Reading a nanobody interface on a pectinesterase inhibitor domain

The target is a pectinesterase inhibitor domain-containing protein from Turnera subulata, possibly just one domain of it: MSQVALSFSLDRAQSTRSYISKELRATKGKERENLEFCLDQISESVHQLSGSIGEVRVLVSPRTPSADVRRHISNVQSWVSAAMVYVTDCTEGGSPGEKPIKFKGTIMVKLLNVEESICIVLDLFDQYAERYYKP

The starting binder is a 120-residue nanobody: EVQLVESGGGLVQAGGSLRLSCAASGFNVEFFRMTWYRQAPGKEREWVAAIYGLGKTYYADSVKGRFTISRDNSKNTVYLQMNSLKPEDTAVYYCNVVIARRSRLLQDYWGQGTQVTVSS

This is the structural model for those sequences.
């Protein structure tokens, strides 16, 4: 369950990064600067989601010592949390010290879809992780 | 638990330099956007600099060319090197991180701050 949602969120983030990269070729001025910032943020999200997938593979491996499971859970939570923060820099924030960016149309739809997919991963993985934090 | 502890502030003459540190615990600075803010007496808190997970840095116009943000992941610590200090840099400097929780909850964490005073 969590692995499928994680792979989906990575796919959405990669697709959105590719879309923004293509849009940059035809964009100039302040609008280009805003897209460049957002491309950086979505690239951060892709990086974090890729790291989380690697961590989940270790977490679910039969070779993983049970003493390490809580550390791997914490690492997955960190990777996914960071990915969420970076995409929200696109949808709600902006460059530090500047006014929030308000994207419209297809770009905003794609960004919100990425954001929602990561939110689902956070919720699902928290449910998975609860087994290891109970007394 | 997430904690941030700033240090390295002090009194320095204009033109001088200081290096601030932000020691973090409860999360890895490597993954998250880390940010410095400052607040002068009677003024609103203002953004100063940020470093992102892949290493990209951003600076407020007022500090570009004079301040450098960096981090040491092995010490879980973020730094702000401040050169060519001016009296208008006088402020309490704060370290900040934003961490996402379930159901879209974004939580800000702040240190207690470190005072920087630049005399003319």
């Amino acid at each position: 369950m969590s692995q499928v949602a994680l792979s989906f969120s990575l796919d959405r983030a990669q697709s959105t990064r590719s879309y923004i990269s293509k849009e940059l070729r035809a964009t100039k001025g302040k609008e280009r600067e805003n897209l460049e910032f957002c491309l950086d943020q979505i690239s951060e999200s892709v990086h974090q989601l890729s790291g989380s997938i690697g961590e989940v593979r270790v977490l679910v491996s039969p070779r993983t010592p049970s003493a390490d499971v809580r550390r791997h859970i914490s690492n997955v939570q960190s990777w996914v949390s960071a990915a969420m923060v970076y995409v929200t820099d696109c949808t709600e924030g902006g460059s530090p010290g500047e006014k929030p960016i308000k994207f419209k149309g297809t770009i905003m739809v794609k960004l919100l879809n990425v954001e929602e997919s990561i939110c689902i991963v956070l919720d699902l993985f928290d449910q998975y992780a609860e087994r290891y934090y109970k007394p | 638990e997430v904690q941030l502890v700033e240090s390295g502030g002090g009194l320095v003459q204009a033109g001088g330099s200081l290096r601030l540190s932000c020691a973090a615990s409860g999360f890895n600075v490597e993954f998250f956007r880390m940010t410095w803010y400052r607040q002068a007496p009677g003024k609103e808190r203002e953004w100063v600099a940020a470093i992102y997970g892949l290493g990209k840095t951003y600076y407020a116009d007022s500090v570009k060319g004079r301040f450098t943000i960096s981090r040491d992941n092995s010490k879980n610590t973020v730094y702000l090197q401040m050169n060519s200090l001016k009296p208008e840099d006088t402020a309490v400097y704060y370290c900040n991180v934003v961490i996402a929780r379930r159901s879209r909850l974004l939580q800000d964490y702040w240190g207690q701050g470190t005072q920087v005073t630049v005399s003319s």

The site is mostly helical and rich in acids, including the target's Asp40, Glu44, Asp89, Glu115, Asp123 and Asp126. The binder's CDR1 and CDR2 loops meet around target Tyr86, while CDR3 reaches from target Ser81 across to Asp126. Numbering is sequential along each chain rather than by an antibody scheme, and every swap is in the binder. All structures and outcomes here are computed, and none has been checked by experiment.

What happens when Leu106Arg puts a positive charge in CDR3? Result: the mutant is predicted to bind worse than the starting design, so Leu106 stays. Leucine rests against target Thr88. Arginine keeps that contact and adds a hydrogen bond to Thr88 and a salt bridge to target Asp89. The contacts alone do not explain the loss, though the new bonds may not repay the cost of taking a charged group out of water.

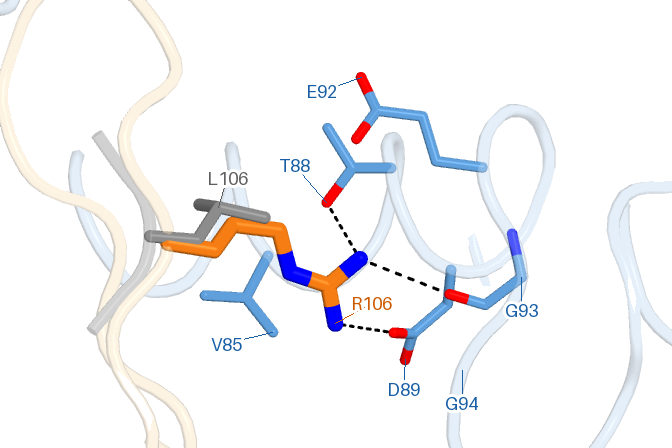
Leu106Arg near target Thr88 and Asp89, with the old side chain gray, the new one orange and target residues blue. These views use one predicted model apiece and draw its polar contacts as dashes; some don't hold up in repeat predictions, and the text doesn't count them.

How does Arg102Pro, also in CDR3, fare? Result: it outperforms the starting design in silico and becomes the best design so far. Arginine lies against target Asp126 and forms a salt bridge with Glu130, whereas proline keeps only the Asp126 contact. Proline restricts the backbone and might steady this loop, but the contacts themselves show no gain.

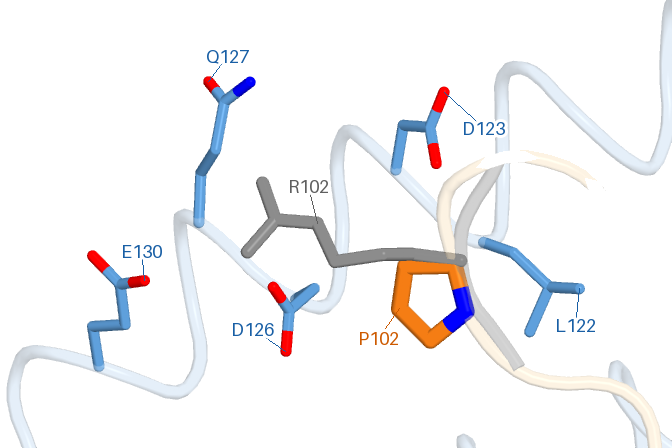
Arg102Pro near target Asp126 and Glu130.

What does Leu54Lys do in CDR2? Result: predicted binding is worse than for the best design so far, and the swap is dropped. Both residues touch target Glu44 and His47 and make a backbone hydrogen bond to Glu44. Lysine gains no salt bridge, so it may bring the cost of a charge to a spot that an uncharged chain already covers.

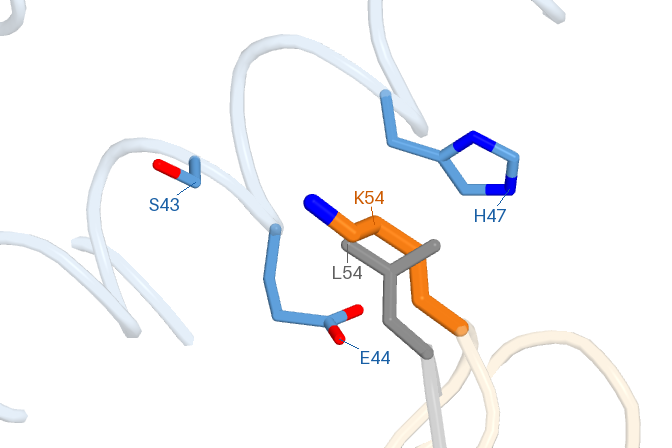
Leu54Lys beside target Ser43, Glu44 and His47.

And Tyr52Phe + Leu54Arg, both in CDR2? Result: the pair underperforms by a wide margin in silico and is discarded. Phenylalanine keeps tyrosine's contacts with target Gln41 and Tyr86 and adds Glu44. Arginine retains leucine's contacts, reaches target Ser43 and forms a salt bridge with Glu44. These additions do not account for the drop. The lysine mutant casts suspicion on a positive charge at 54, but the two swaps cannot be separated.

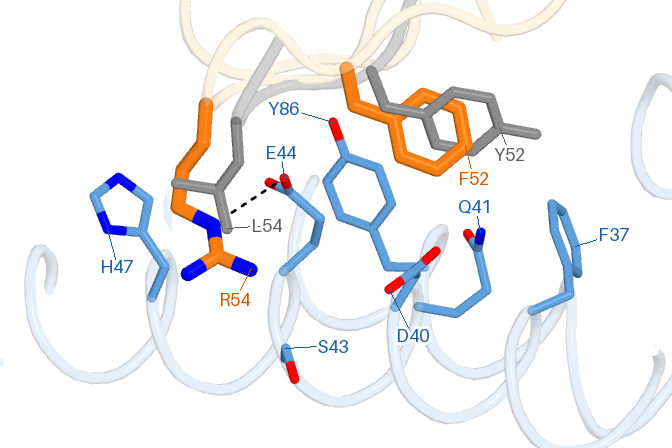
Tyr52Phe + Leu54Arg among target Gln41, Ser43, Glu44, His47 and Tyr86.

What follows when Gly53Arg adds a side chain to CDR2? Result: this mutant is predicted to bind far worse, and glycine stays. The glycine backbone hydrogen-bonds to both target Glu44 and Tyr86. Arginine touches target His47 and hydrogen-bonds to Gln48, but of the backbone bonds only the one to Tyr86 survives. Binder Tyr52 picks up new contacts too, suggesting that the loop shifts to make room.

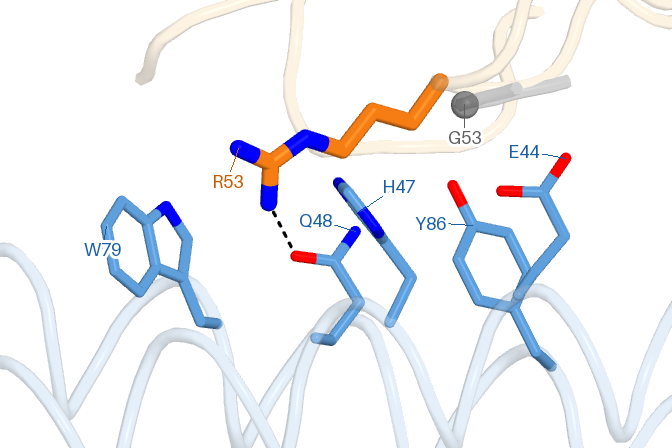
Gly53Arg among target Glu44, His47, Gln48 and Tyr86.

How about Arg33Ile + Tyr52Val, in CDR1 and CDR2? Result: the mutant falls far behind the best design so far in silico, and neither swap is kept. Isoleucine preserves the backbone bond to target Tyr86 and leans on that residue, but loses arginine's salt bridge with Asp89. Valine stays against Tyr86 and trades target Gln41 for Glu44. The missing salt bridge is a plausible cause, although it is not tested alone.

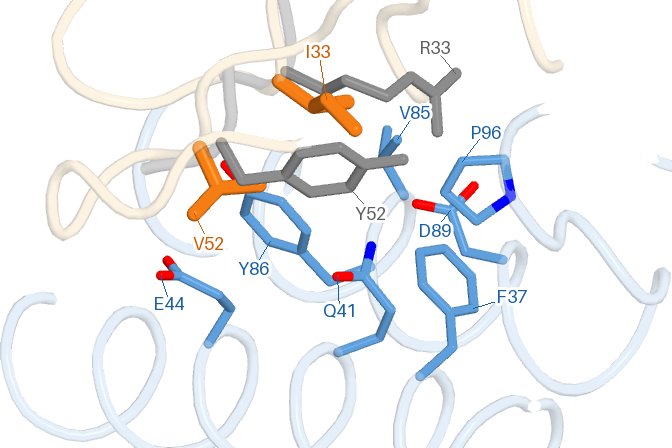
Arg33Ile + Tyr52Val near target Gln41, Glu44, Tyr86 and Asp89.

What difference does one hydroxyl make in Phe32Tyr? Result: the mutant is predicted to bind worse and is set aside. In CDR1, phenylalanine covers target Ser78, Ser81 and Ala82. Tyrosine adds a hydrogen bond to Ser81 but leaves Ser78. This patch of small side chains seems to favor broad coverage by a plain ring.

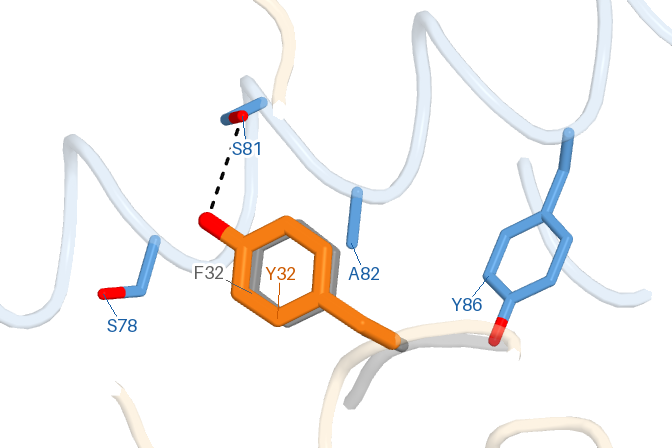
Phe32Tyr over target Ser78, Ser81 and Ala82.

What comes of trimming two side chains with Tyr52Gly + Arg101Ala? Result: predicted binding is about the same, and the best design so far is retained. Glycine gives up tyrosine's packing on target Gln41 and Tyr86, while CDR3 position 101 only grazes target Leu122 before and after. Meanwhile binder Arg33 settles against Tyr86 and binder Tyr58 hydrogen-bonds to Gln41, so neighbors may make up for the missing ring.

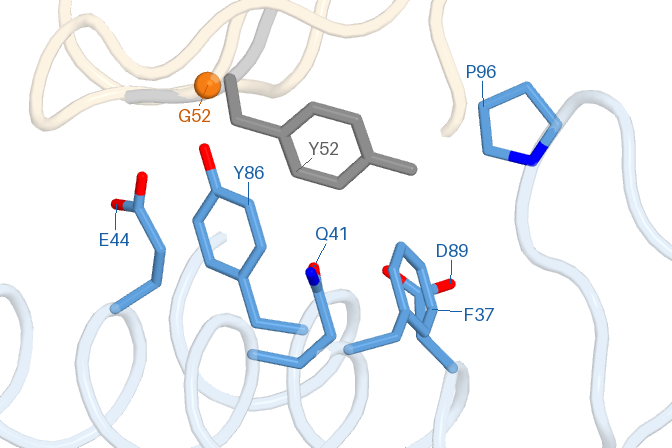
Tyr52Gly near target Gln41, Glu44 and Tyr86.

What if Phe31Val + Tyr52Leu replaces two rings with aliphatic chains? Result: the mutant is predicted to bind better, and both swaps join Pro102 in the best design so far. In CDR1, valine loses target Ser78 but keeps the Trp79 contact and the backbone bonds to Gln48 and Tyr86. Leucine lies against target Glu44 and Tyr86 instead of Gln41 and Tyr86. Binder Arg33 gains packing on Tyr86, and binder Tyr58 gains packing on Asp40 and a hydrogen bond to Gln41, although binder Lys56 loses its salt bridge to Asp40. Smaller side chains may let the loops seat better, but the credit belongs to the pair.

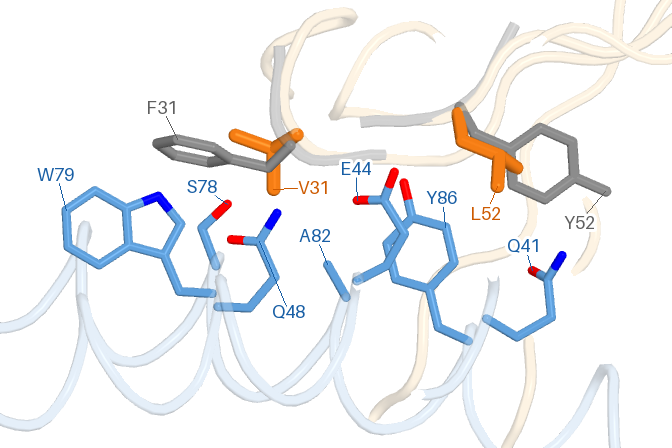
Phe31Val + Tyr52Leu near target Glu44, Gln48, Ser78, Trp79 and Tyr86.

Where does Phe32Ser leave CDR1? Result: it underperforms the best design so far in silico, so phenylalanine remains. Serine abandons target Ser78, Ser81 and Ala82 and only brushes Tyr86. Binder Val31 now touches Ala82 but loses its backbone bond to target Gln48. As with tyrosine, poorer coverage of the patch is a likely reason.

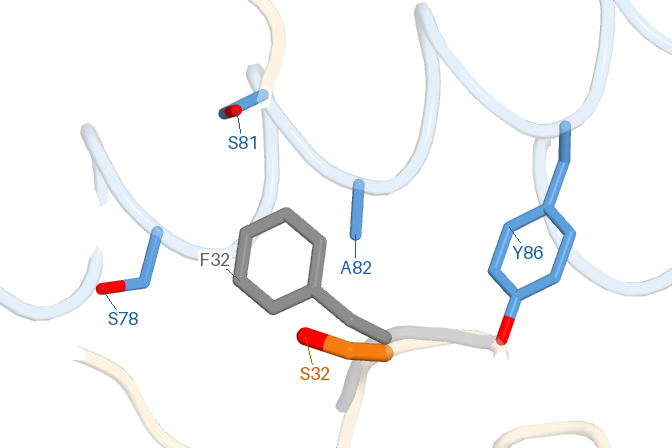
Phe32Ser near target Ser78, Ser81, Ala82 and Tyr86.

How does Tyr58Arg play out in CDR2? Result: the two designs are roughly level in silico, and tyrosine is kept. Both residues touch target Phe37 and hydrogen-bond to Gln41. Arginine replaces tyrosine's packing and hydrogen bond at target Asp40 with a salt bridge, and binder Lys56 regains its own bridge there. This looks like an even exchange.

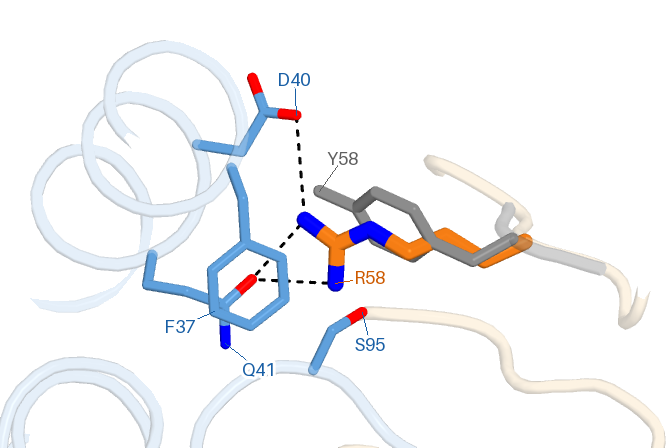
Tyr58Arg beside target Phe37, Asp40 and Gln41.

What about Gly53Lys + Arg104Ser, in CDR2 and CDR3? Result: predicted binding is far worse, and the pair is rejected. Beforehand, Gly53 makes its two backbone bonds, while Arg104 bridges to target Glu115 and Glu116 and rests on Cys119. The mutant cannot be placed reliably on the target, so its contacts are unknown. Crowding at 53 would echo Gly53Arg, but losing the arginine could matter too.

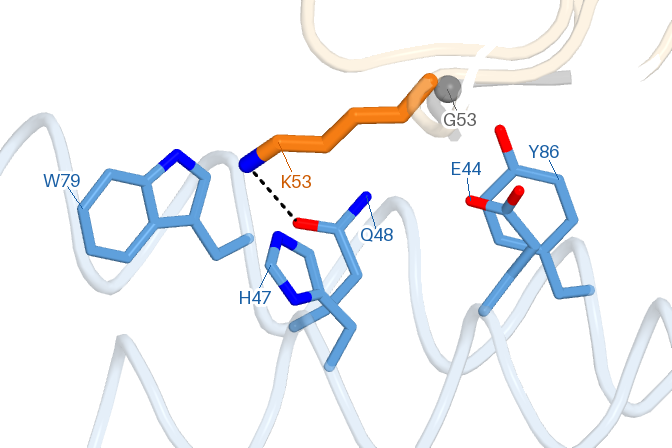
Gly53Lys with target Glu44, His47, Gln48 and Tyr86.

What is the effect of Gly55Arg + Pro102Leu? Result: this mutant underperforms in silico and is not carried forward. CDR2 position 55 hardly reaches target Glu44 with either residue, and leucine touches target Asp126 just as proline does. The contacts offer no explanation. Glycine and proline both have unusual backbone preferences, so either loop might change shape.

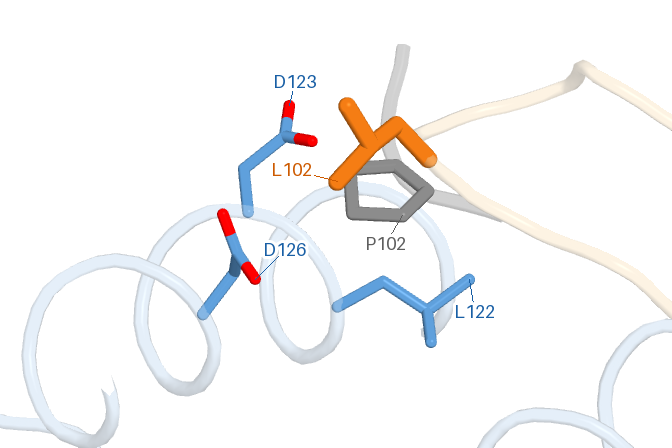
Pro102Leu near target Leu122, Asp123 and Asp126.

How do the uncharged swaps Leu54Met + Ser103Tyr compare? Result: predicted binding hardly moves, and neither is adopted. Methionine keeps leucine's contacts and adds target Ser43. In CDR3, tyrosine preserves serine's backbone bond to target Asp123 and also packs against that residue. Unless their effects cancel, both positions tolerate these replacements, which fits the idea that charge is the difficulty at 54.

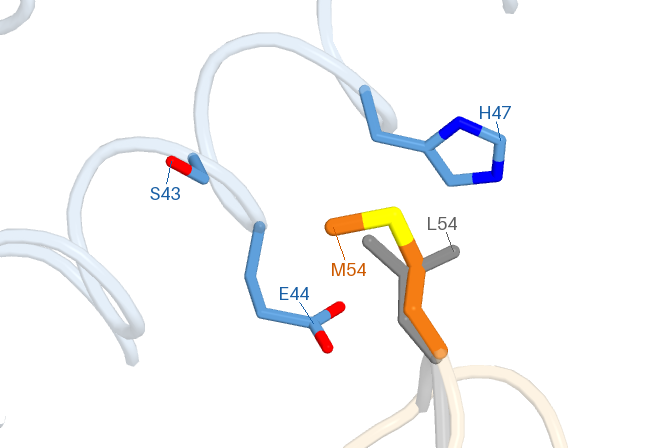
Leu54Met beside target Ser43, Glu44 and His47.

What happens when Pro102Arg restores the original residue? Result: the mutant is predicted to bind about equally well, and proline stays. Arginine replaces proline's packing on target Asp126 with salt bridges to Asp126 and Glu130. Proline's earlier advantage does not reappear now that the binder carries Val31 and Leu52, so it may depend on the rest of the design.

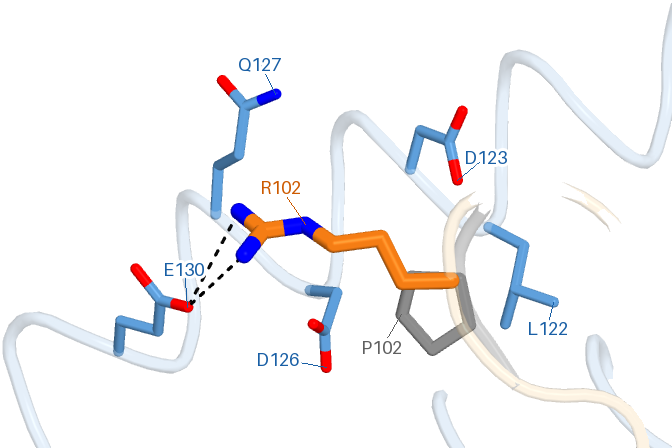
Pro102Arg near target Asp126 and Glu130.

What does a small polar side chain do in Leu52Ser? Result: there is little change in silico, and leucine is retained. Serine loses the contact with target Tyr86 but still touches Glu44 and now hydrogen-bonds to it, while binder Tyr58 stops packing on target Asp40. As the glycine mutant also suggests, position 52 does not seem to need bulk.

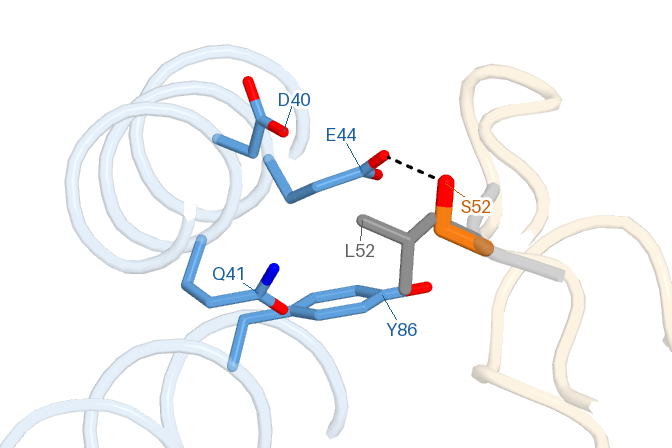
Leu52Ser near target Asp40, Glu44 and Tyr86.

The best design overall carries Phe31Val + Tyr52Leu + Arg102Pro and, with a confidently modelled interface, is predicted to bind far better than the start: EVQLVESGGGLVQAGGSLRLSCAASGFNVEVFRMTWYRQAPGKEREWVAAILGLGKTYYADSVKGRFTISRDNSKNTVYLQMNSLKPEDTAVYYCNVVIARPSRLLQDYWGQGTQVTVSS

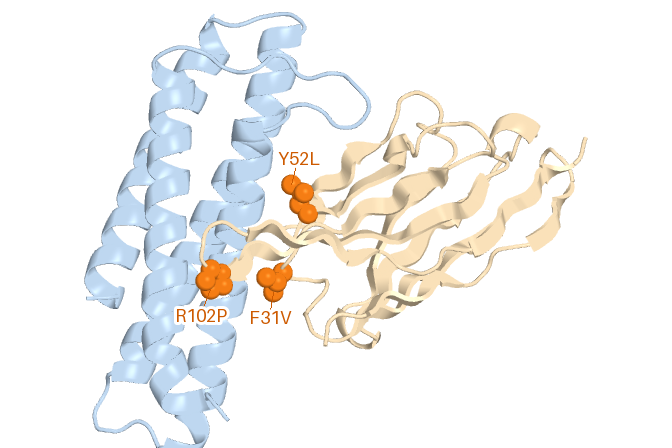
The whole final complex, with the target pale blue, the binder pale orange and side chains that differ from the start shown as orange spheres.

So what does this target want from a binder? The predictions favor backbone hydrogen bonds to target Tyr86 from binder positions 31, 33 and 53, backed by others to target Glu44 and Gln48. They favor glycine at 53, phenylalanine at 32 over target Ser78, Ser81 and Ala82, and uncharged aliphatic chains at 54 and 106, facing target His47 and Thr88 respectively. Valine at 31 with leucine at 52 is a favorable pairing, though serine also serves at 52. Positions 58 and 102 accept arginine about as well as tyrosine and proline, respectively. Binder Arg33, paired with target Asp89, and Arg104, paired with Glu115 and Glu116, look worth keeping, although neither is changed alone.

The predictions argue against a long side chain at 53, tyrosine or serine at 32, and positive charge at 54 or 106. Acidic as this surface is, no mutant that adds a salt bridge is predicted to bind better, and preserving the close fit of the loops appears to matter more.